# Reading an Interface: Replacements in a Small Binder for a Bacterial Histidine Kinase

The target is annotated as a histidine kinase from Oceanospirillales, and the sequence shown may be only one domain of it. The binder is a single chain of 71 residues.

Target sequence: MNKFTKTLIASALLSVSATSFAGVSANVGAMSDYWFRGLDQSGDGGNASMMGGLDYESDMGFYAGTWLASLPSDLEYDLYGGYNGSYKDFSYGVGVIAYLYDKYDGDYFEYNLSAGYGPISVSYNIGTLDESGAPDVDYTFASITGEYEGAYLTYGVYGDDVDGSYFEAGYGMTYEGLDMSVAAIFPDDDNSANAWVSDTDKLTFTISKSFDLF

Starting binder sequence: EIFFLDLGDEDSPGYDKVREILDNIEEIRQVGEPEGDNTKYRARARDGRYYDLYYNPFKDRLRIYPADEEQ

This is the structural model for those sequences.
């Protein structure tokens, strides 16, 4: 398992291993700014976030997990599960995720599809935002990522009721058991009132550590 | 259908349509009590069209949907 497939928010669908056995792992970390798919979750002026989670993987490729992140005035907690498989250099995943909040009265639900070959991976996500007191918002999100020796480039694009896209270029490494990364994020809201992505660019830093528990 | 998630900036045609709709609202009223984070409004424009608006102050987000006059 390479170190970048352990990032829980973006990579839960591409957590594949050349060899695996059933186990539970935990992670904890901090982000200088919590950005996801070009969306600024940090709020006004930027705010650091703490995060952590628990993941189960079976030896057959099934997984389930939870992940939490602090927000300026809220707590996000995600629940997810699915299946990751591989064959030679090919990998694939199917899954579901719920993004839930302690205070915000909206729930996001997604079906997740992913595939990878060598240094290239793609994802396709079909989602719905269910806010109390308002109609549902249906969206899709597709991405492509290329990786090389700790560096990566990602392009992602929204569809259905939501507009916008983003580029991300990043680099990560592990030092003394700590996973550290930096990312430059370039959203494009397409001058649309229906975009969720930020109208500003961002440089983010993340530090985290994972632990095998069982 | 007209559907807007955030009140952003701009030059886009979709954005101009939002401004046109809002500029032409003659009457607006709240519909019922707030539900969750959202407050629903019903608006009527100068051309006789009706809209449902949903404002979420937690996200600072306005949504605008076409509506029938009796809804």
């Amino acid at each position: 398992m390479n170190k970048f497939t352990k990032t829980l928010i973006a990579s839960a669908l591409l957590s594949v291993s050349a060899t695996s056995f059933a186990g539970v792992s935990a992670n904890v970390g901090a982000m200088s700014d919590y950005w996801f798919r070009g969306l600024d979750q940090s709020g006004d002026g930027g705010n650091a976030s703490m995060m952590g989670g628990l993941d189960y993987e079976s030896d057959m490729g099934f997984y389930a997990g939870t992940w939490l992140a602090s927000l300026p005035s809220d707590l996000e907690y995600d629940l997810y599960g699915g299946y990751n498989g591989s064959y030679k250099d090919f990998s694939y995943g199917v899954g579901v995720i719920a993004y839930l909040y302690d205070k915000y009265d909206g729930d996001y639900f997604e079906y997740n599809l992913s595939a990878g070959y060598g240094p290239i991976s793609v994802s396709y996500n079909i989602g719905t935002l269910d806010e109390s007191g308002a109609p549902d918002v249906d969206y899709t999100f597709a991405s492509i990522t290329g990786e090389y020796e700790g560096a990566y480039l990602t392009y992602g694009v929204y569809g259905d009721d939501v507009d916008g896209s983003y580029f991300e270029a990043g680099y990560g490494m592990t030092y003394e058991g700590l996973d550290m990364s930096v990312a430059a994020i370039f959203p494009d809201d397409d001058n649309s009132a229906n975009a969720w992505v930020s109208d500003t660019d961002k440089l983010t830093f993340t530090i985290s550590k994972s632990f095998d528990l069982f | 259908e007209i559907f807007f998630l955030d009140l952003g900036d701009e030059d886009s045609p979709g954005y101009d349509k939002v401004r046109e709709i809002l500029d032409n609202i003659e009457e607006i009223r709240q519909v019922g009590e707030p539900e969750g984070d959202n407050t629903k409004y019903r608006a009527r424009a100068r051309d006789g069209r009706y809209y449902d608006l949903y404002y979420n102050p937690f996200k600072d987000r306005l949504r605008i949907y076409p509506a029938d006059e009796e809804q």

The target site mixes characters. Strand residues L129 and V137 offer greasy surface, and E131 sits between them with a negative charge. Loops around them supply K103, Y104 and D105, the small stretch S132 to P135, and a polar run from D189 to W196. In the starting binder, N38 and N56 hydrogen-bond to target E131, R63 forms a salt bridge with it, Y54 lies over G133, A134 and P135, and F58 and K59 rest on Y104. Every pose and verdict below is a structure prediction model's view of the interface, not a laboratory measurement.

1. Round 1 tests Y15N/N56E/K59R. In the parent sequence, helix residue Y15 has no steady target contact, strand residue N56 hydrogen-bonds to E131, and loop residue K59 packs against Y104. Predicted affinity class for Y15N/N56E/K59R: severely compromised. The parent sequence stays. N15 only grazes D199, R59 hydrogen-bonds to Q41 and Y108, and E56 brings a negative charge close to that of E131. The whole pose shifts, and F3, E35 and D37 lose their contacts. Repulsion between E56 and E131 probably contributes, though three replacements came together.

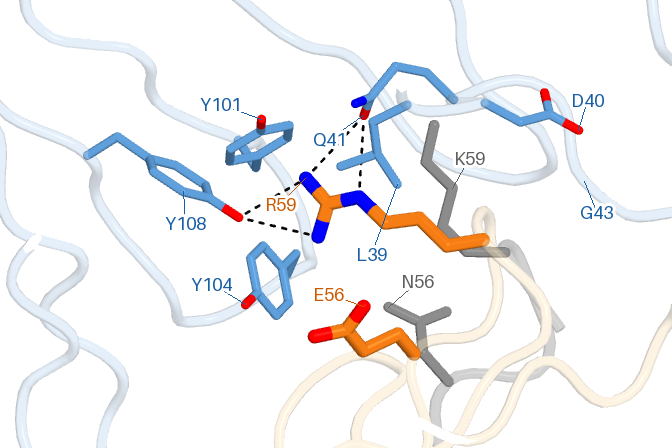
Close-up of K59R and N56E near target residues Q41, Y104 and Y108, with the old side chains gray, the new ones orange and the target blue. Dashes in these pictures mark polar contacts in a single prediction; the text counts only contacts that most of the models share.

2. Round 2 tests F58Y/K59E in the loop facing Y104. F58 packs on K103 and Y104, and K59 on Y104. Introduced into the parent sequence, F58Y/K59E is predicted to produce no net change in binding to the target. The parent sequence stays. Y58 has no steady contact in this model, while E59 still packs on Y104. The contacts do not explain why losing the packing of F58 costs nothing.

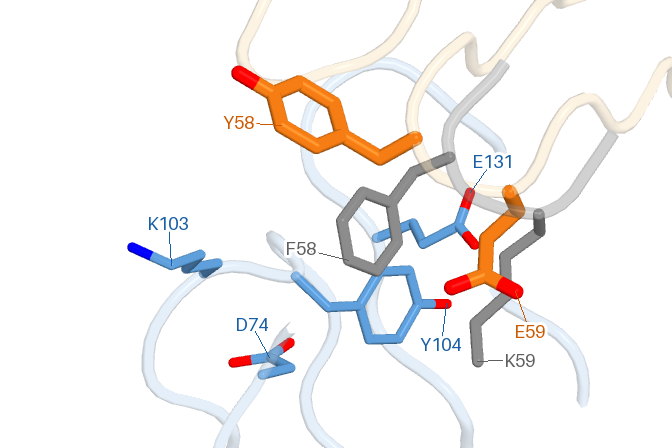
Close-up of F58Y and K59E beside target residues D74, K103 and Y104.

3. Round 3 tests F3P/D6F/V31L. F3, on the first strand, makes a backbone hydrogen bond to N194; loop residues D6 and V31 have no steady contact. The binder bearing F3P/D6F/V31L is predicted to stick to the target about as well as the parent sequence, which stays. P3 merely grazes N194, F6 forms a backbone-to-backbone hydrogen bond with A193, and L31 remains out of contact. One backbone bond replacing another may account for the balance.

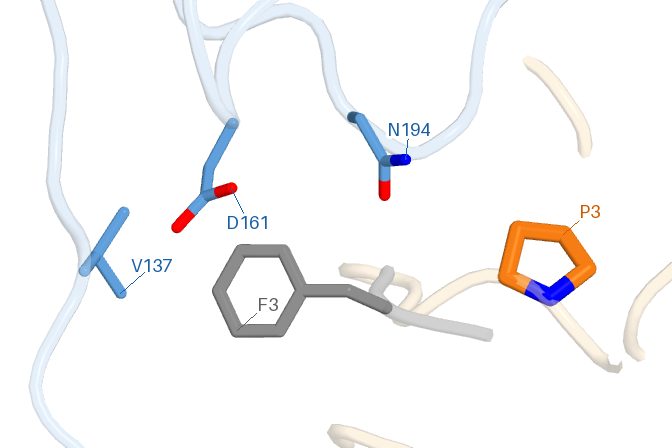
Close-up of F3P near target residues V137, D161 and N194.

4. Round 4 tests L5M/F58Y/K59S. L5 has no steady contact, F58 packs on K103 and Y104, and K59 packs on Y104. The predicted binding outcome for L5M/F58Y/K59S, with the parent sequence as the point of comparison, is a wash. The parent sequence stays. Y58 keeps both of the old contacts and adds packing and a hydrogen bond to D74, S59 loses touch with Y104, and M5 still contacts nothing. The gain at 58 and the loss at 59 may offset each other.

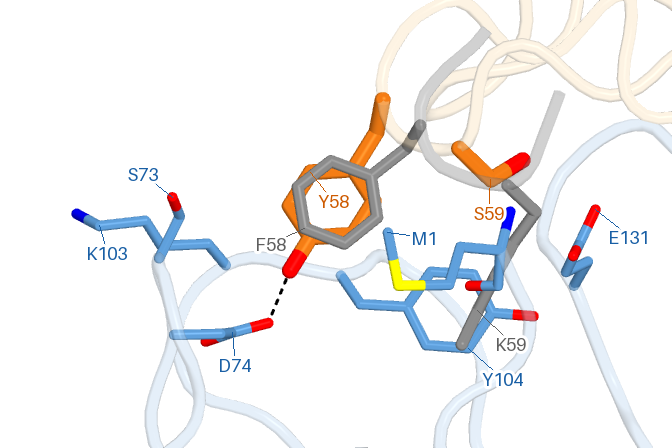
Close-up of F58Y and K59S near target residues D74, K103 and Y104.

5. Round 5 tests Y54E/F58Y. Y54, on the fourth strand, packs on G133, A134 and P135; F58 packs on K103 and Y104. Y54E/F58Y is predicted to be a heavy loss for binding, and the parent sequence stays. E54 touches only A134, N38 loses its packing on G133, and N56 loses its hydrogen bond to E131. Y58 packs just as F58 did. Since F58Y was tolerated in rounds 2 and 4, suspicion falls on Y54E, whose charged chain lacks the broad aromatic face of tyrosine.

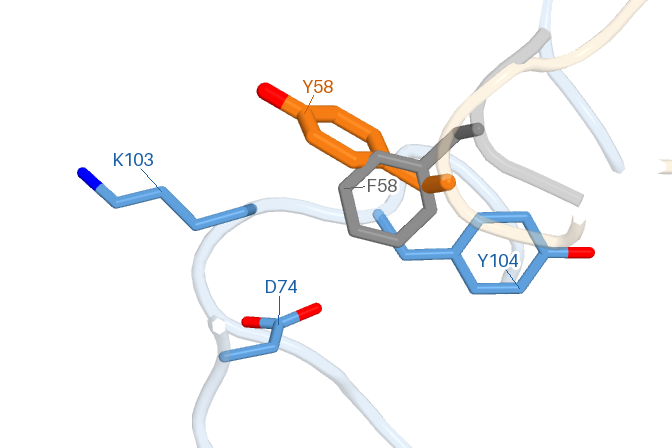
Close-up of F58Y beside target residues D74, K103 and Y104.

6. Round 6 tests D9N/R63W. Loop residue D9 has no steady contact. R63, on the fifth strand, forms a salt bridge with E131 and hydrogen-bonds to the backbone of P135. Predicted affinity class for D9N/R63W: improved. This pair is carried forward as the new parent sequence. W63 packs across L129, E131, A134 and V137, while N9 still touches nothing. Elsewhere, S12 hydrogen-bonds to D163 and P13 pairs backbone to backbone with A193, though F3 loses its backbone bond to N194. A large aromatic ring likely suits this mostly greasy patch better than a charged chain does.

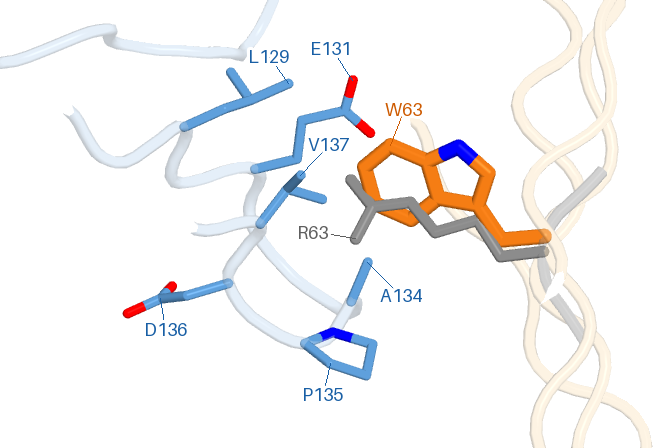
Close-up of R63W over target residues L129, E131, A134 and V137.

7. Round 7 tests Y15F/G36Y. In the new parent sequence Y15 packs on N191, S192 and A193, and loop residue G36 grazes D105 and S132. Introduced into the parent sequence, Y15F/G36Y is predicted to produce a large loss in binding to the target. The parent sequence stays. F15 has no steady contact, and Y36 packs on D105 and S132. D37 loses its hydrogen bond to the backbone of D105, and S12 loses D163, despite new backbone bonds from I2 and F4. The bulk of Y36 may disturb neighboring D37, but the two replacements cannot be separated.

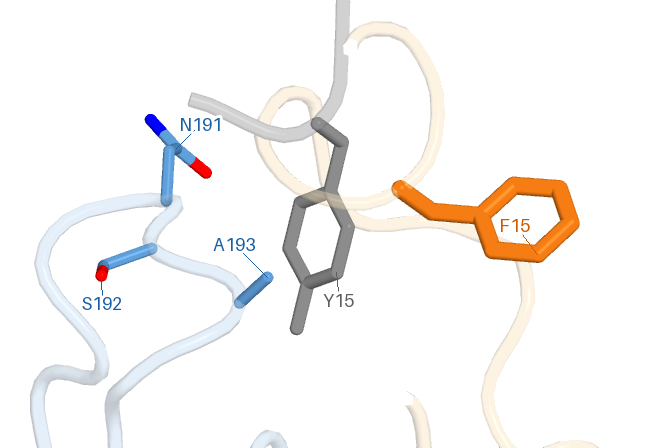
Close-up of Y15F near target residues N191, S192 and A193.

8. Round 8 tests Y15L/Y54Q. Y15 packs on N191, S192 and A193; Y54 packs on G133, A134 and P135. The binder bearing Y15L/Y54Q is predicted to stick to the target far worse than the parent sequence, which stays. L15 keeps its three neighbors and adds a backbone-to-backbone bond with N191. Q54 hydrogen-bonds to the backbone of G133 but gives up the packing, and N38 no longer packs on G133 or A134. Loss of the aromatic ring at 54 is a plausible cause.

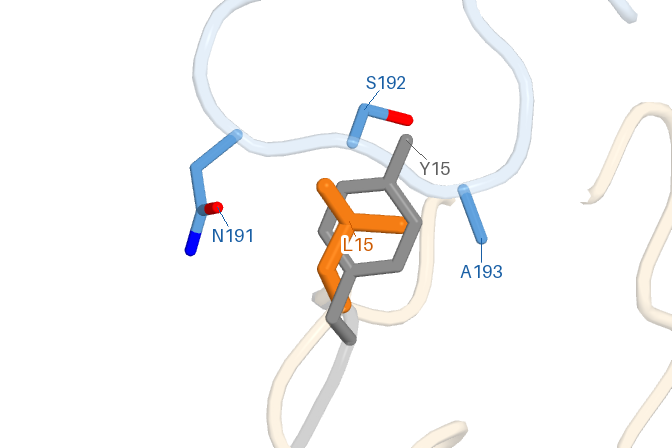
Close-up of Y15L against target residues N191, S192 and A193.

9. Round 9 tests F4L/K59R/R61K. F4 packs on D161 and N194, K59 on Y104, and R61 forms a salt bridge with E131. The predicted binding outcome for F4L/K59R/R61K, with the parent sequence as the point of comparison, is a large loss. The parent sequence stays. L4 packs on V137 and N194 and gains a backbone bond to N194, R59 adds a salt bridge with D74, and K61 keeps the one with E131. S12 loses D163, and P13 its backbone pairing with A193. The contacts do not explain so large a drop.

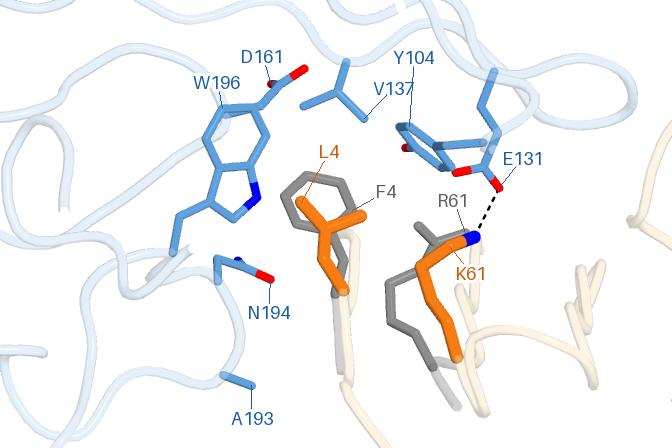
Close-up of F4L and R61K near target residues E131, V137 and N194.

10. Round 10 tests G14Y/N38V. G14 grazes N191 and A193. N38 hydrogen-bonds to E131 and to the backbone of S132, and packs on G133 and A134. G14Y/N38V is predicted to be a heavy loss for binding, and the parent sequence stays. The model finds no settled placement, so there are no new contacts to read. Valine's side chain cannot make the hydrogen bonds of asparagine, which may matter here, though bulky Y14 arrived with it.

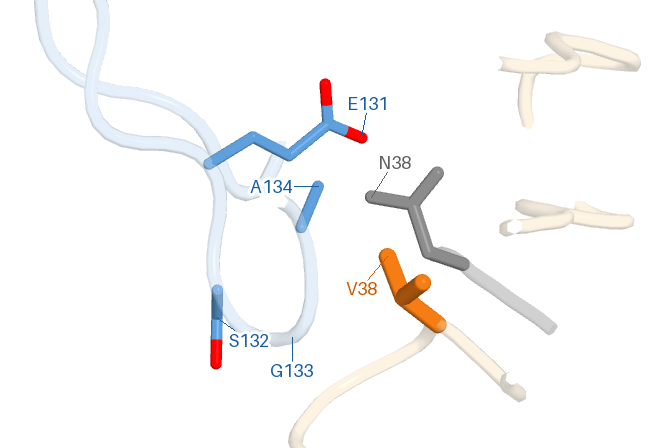
Close-up of N38V beside target residues E131, S132, G133 and A134.

11. Round 11 tests Y15N/R61Q. Y15 packs on N191, S192 and A193, and R61 holds its salt bridge with E131. Predicted affinity class for Y15N/R61Q: severely compromised. The parent sequence stays. Again the modelled binder has no dependable position. Uncharged glutamine cannot form a salt bridge with E131, and that may contribute alongside the loss of the ring at 15.

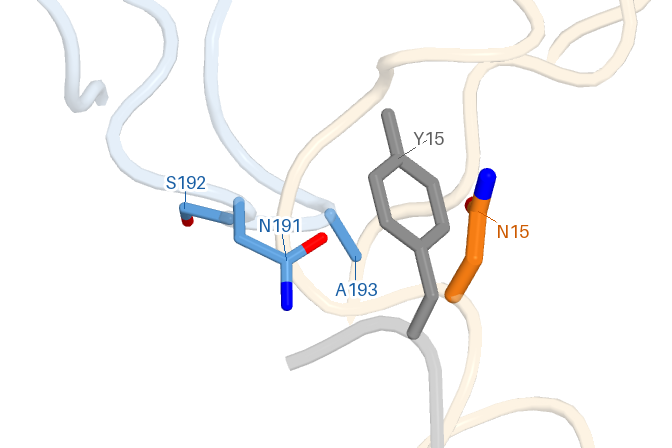
Close-up of Y15N near target residues N191, S192 and A193, with the variant laid onto the earlier pose.

12. Round 12 tests N38L/K59E. N38 makes its hydrogen bonds to E131 and the S132 backbone and packs on G133 and A134; K59 packs on Y104. Introduced into the parent sequence, N38L/K59E is predicted to produce a large loss in binding to the target. The parent sequence stays, and no reliable pose emerges. K59E was tolerated in round 2, in an earlier background, so N38L is the likelier culprit: leucine, like valine, has no polar group to offer.

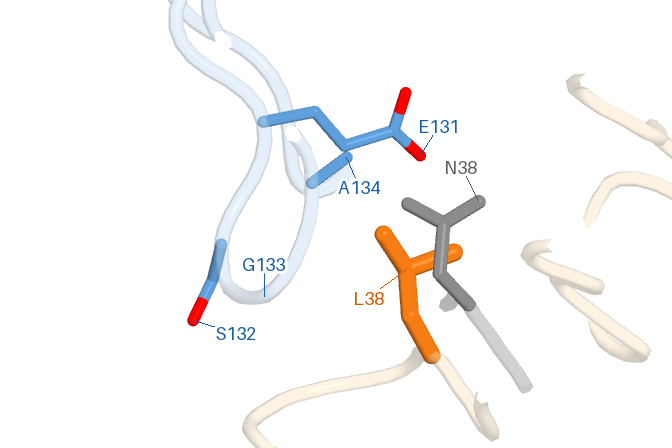
Close-up of N38L beside target residues E131, S132, G133 and A134.

13. Round 13 tests D37P/Y54F/R61L. D37 packs on D105 and hydrogen-bonds to its backbone, Y54 covers G133, A134 and P135, and R61 is salt-bridged to E131. The binder bearing D37P/Y54F/R61L is predicted to stick to the target far worse than the parent sequence, which stays. The model cannot place this variant with confidence. Proline and leucine remove a hydrogen bond and a salt bridge, a likely cost, but the shares of the three replacements remain unknown.

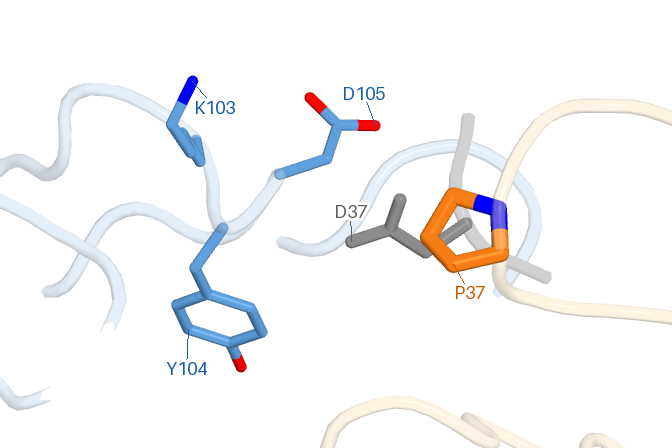
Close-up of D37P near target residues K103, Y104 and D105, with the variant laid onto the earlier pose.

14. Round 14 tests E1Q/G14S/F58Y. E1 has no steady contact, G14 grazes N191 and A193, and F58 packs on K103 and Y104. The predicted binding outcome for E1Q/G14S/F58Y, with the parent sequence as the point of comparison, is a gain. The trio is carried forward as the new parent sequence. Y58 keeps its old neighbors and adds packing and a hydrogen bond to D74, Q1 grazes A195, and S14 touches what G14 did. The hydroxyl of Y58 is a reasonable explanation, but F58Y was neutral in company earlier, so the credit stays shared.

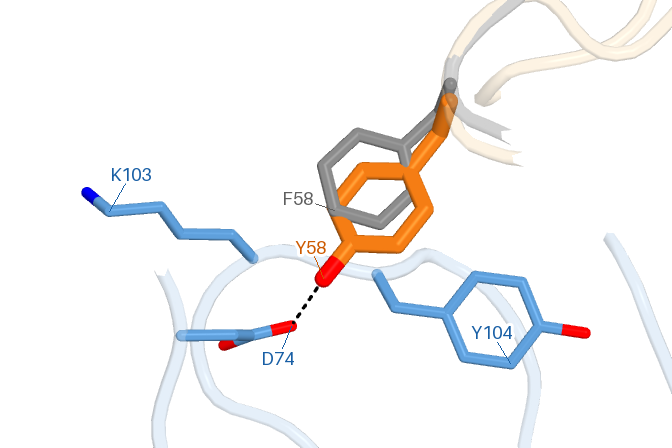
Close-up of F58Y beside target residues D74, K103 and Y104.

15. Round 15 tests F3Y/F4M/K59L. F3 packs on A193, N194 and W196, F4 makes a backbone hydrogen bond to N194, and K59 packs on Y104. F3Y/F4M/K59L is predicted to be a loss for binding, and the parent sequence stays. Y3 only grazes A193, M4 packs on V137 and N194 without the backbone bond, and L59 still packs on Y104. The lost packing at position 3 may be part of the cost.

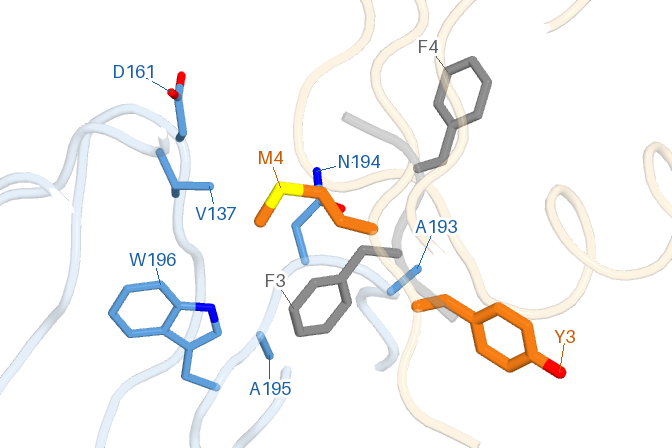
Close-up of F4M and F3Y near target residues V137, A193, N194 and W196.

16. Round 16 tests S14G/K59L. S14 grazes N191 and A193, and K59 packs on Y104. Predicted affinity class for S14G/K59L: compromised. The parent sequence stays. G14 grazes N191, S192 and A193, and L59 keeps Y104. F3 gains a backbone bond to N194, but S12 loses D163, P13 loses its backbone pairing with A193, and Y58 no longer packs on D74. Those losses fit the outcome, though the contacts do not show which replacement causes them.

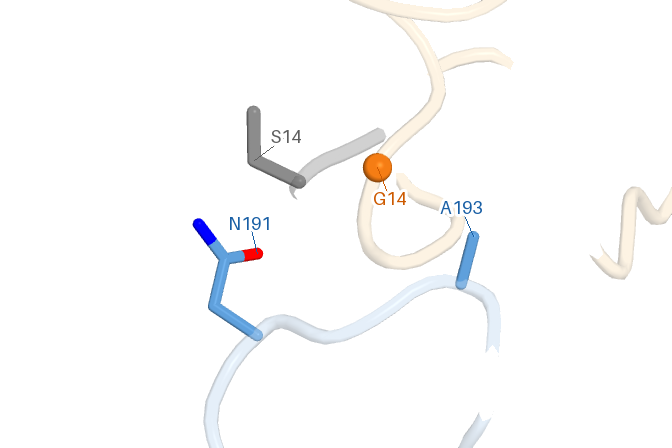
Close-up of S14G near target residues N191 and A193.

17. Round 17 tests S14A/K59S/W63R. S14 grazes N191 and A193, K59 packs on Y104, and W63 covers L129, E131, A134 and V137. Introduced into the parent sequence, S14A/K59S/W63R is predicted to produce a large loss in binding to the target. The parent sequence stays. A14 packs on S192 and S59 touches nothing steady. R63 regains a salt bridge with E131 and a hydrogen bond to the backbone of P135, but R61 loses its own salt bridge with E131 and the pose shifts. Giving up the aromatic packing at 63 is a likely cause, though not an isolated one.

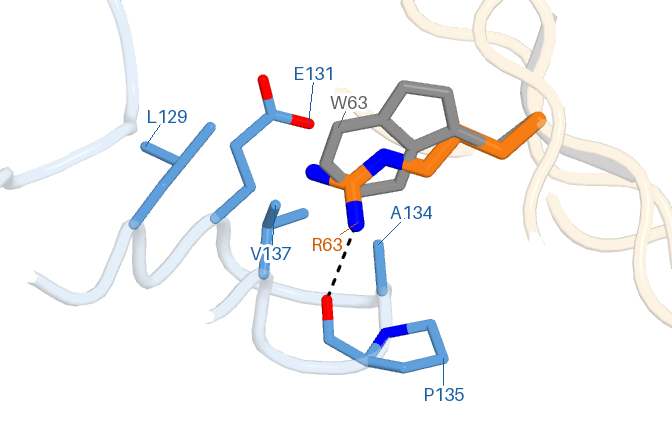
Close-up of W63R near target residues L129, E131, A134 and V137.

The best design of the run is therefore the parent sequence set in round 14, which carries E1Q, D9N, G14S, F58Y and R63W and is predicted to bind far better than the starting binder.

Final binder sequence: QIFFLDLGNEDSPSYDKVREILDNIEEIRQVGEPEGDNTKYRARARDGRYYDLYYNPYKDRLWIYPADEEQ

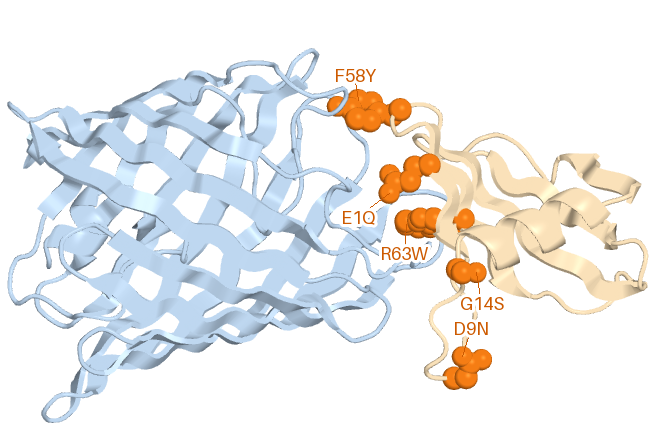
The whole final complex, with the target pale blue, the binder pale orange, and the side chains that differ from the start shown as orange spheres.

What does this target want from a binder? The predictions favor a broad aromatic at 63, where tryptophan covers L129, A134 and V137. They also favor tyrosine at 54 over G133, A134 and P135: glutamate, glutamine and phenylalanine there all appeared in heavily losing rounds, always with company. Around acidic E131, they favor a positive charge at 61 and uncharged polar side chains at 38 and 56. Valine or leucine at 38, and glutamate at 56, came only with large losses. Even lysine at 61, which keeps the salt bridge, sat in a losing trio, so arginine is the safer choice.

At the edges, tyrosine at 58 can reach D74 while resting on K103 and Y104, and aspartate at 37 holds the backbone of D105. Tyrosine at 15 suits the N191 to A193 run; asparagine, phenylalanine and leucine there all coincided with large losses. Phenylalanines at 3 and 4 are best left alone, although proline at 3 was tolerated early. Position 59 is more forgiving, but leucine there appeared in two losing rounds. The things to avoid are negative charge beside E131, greasy side chains where E131 needs a polar partner, and loss of aromatic surface at 54 or 63. Because nearly every replacement arrived with others, these are leanings to test one at a time.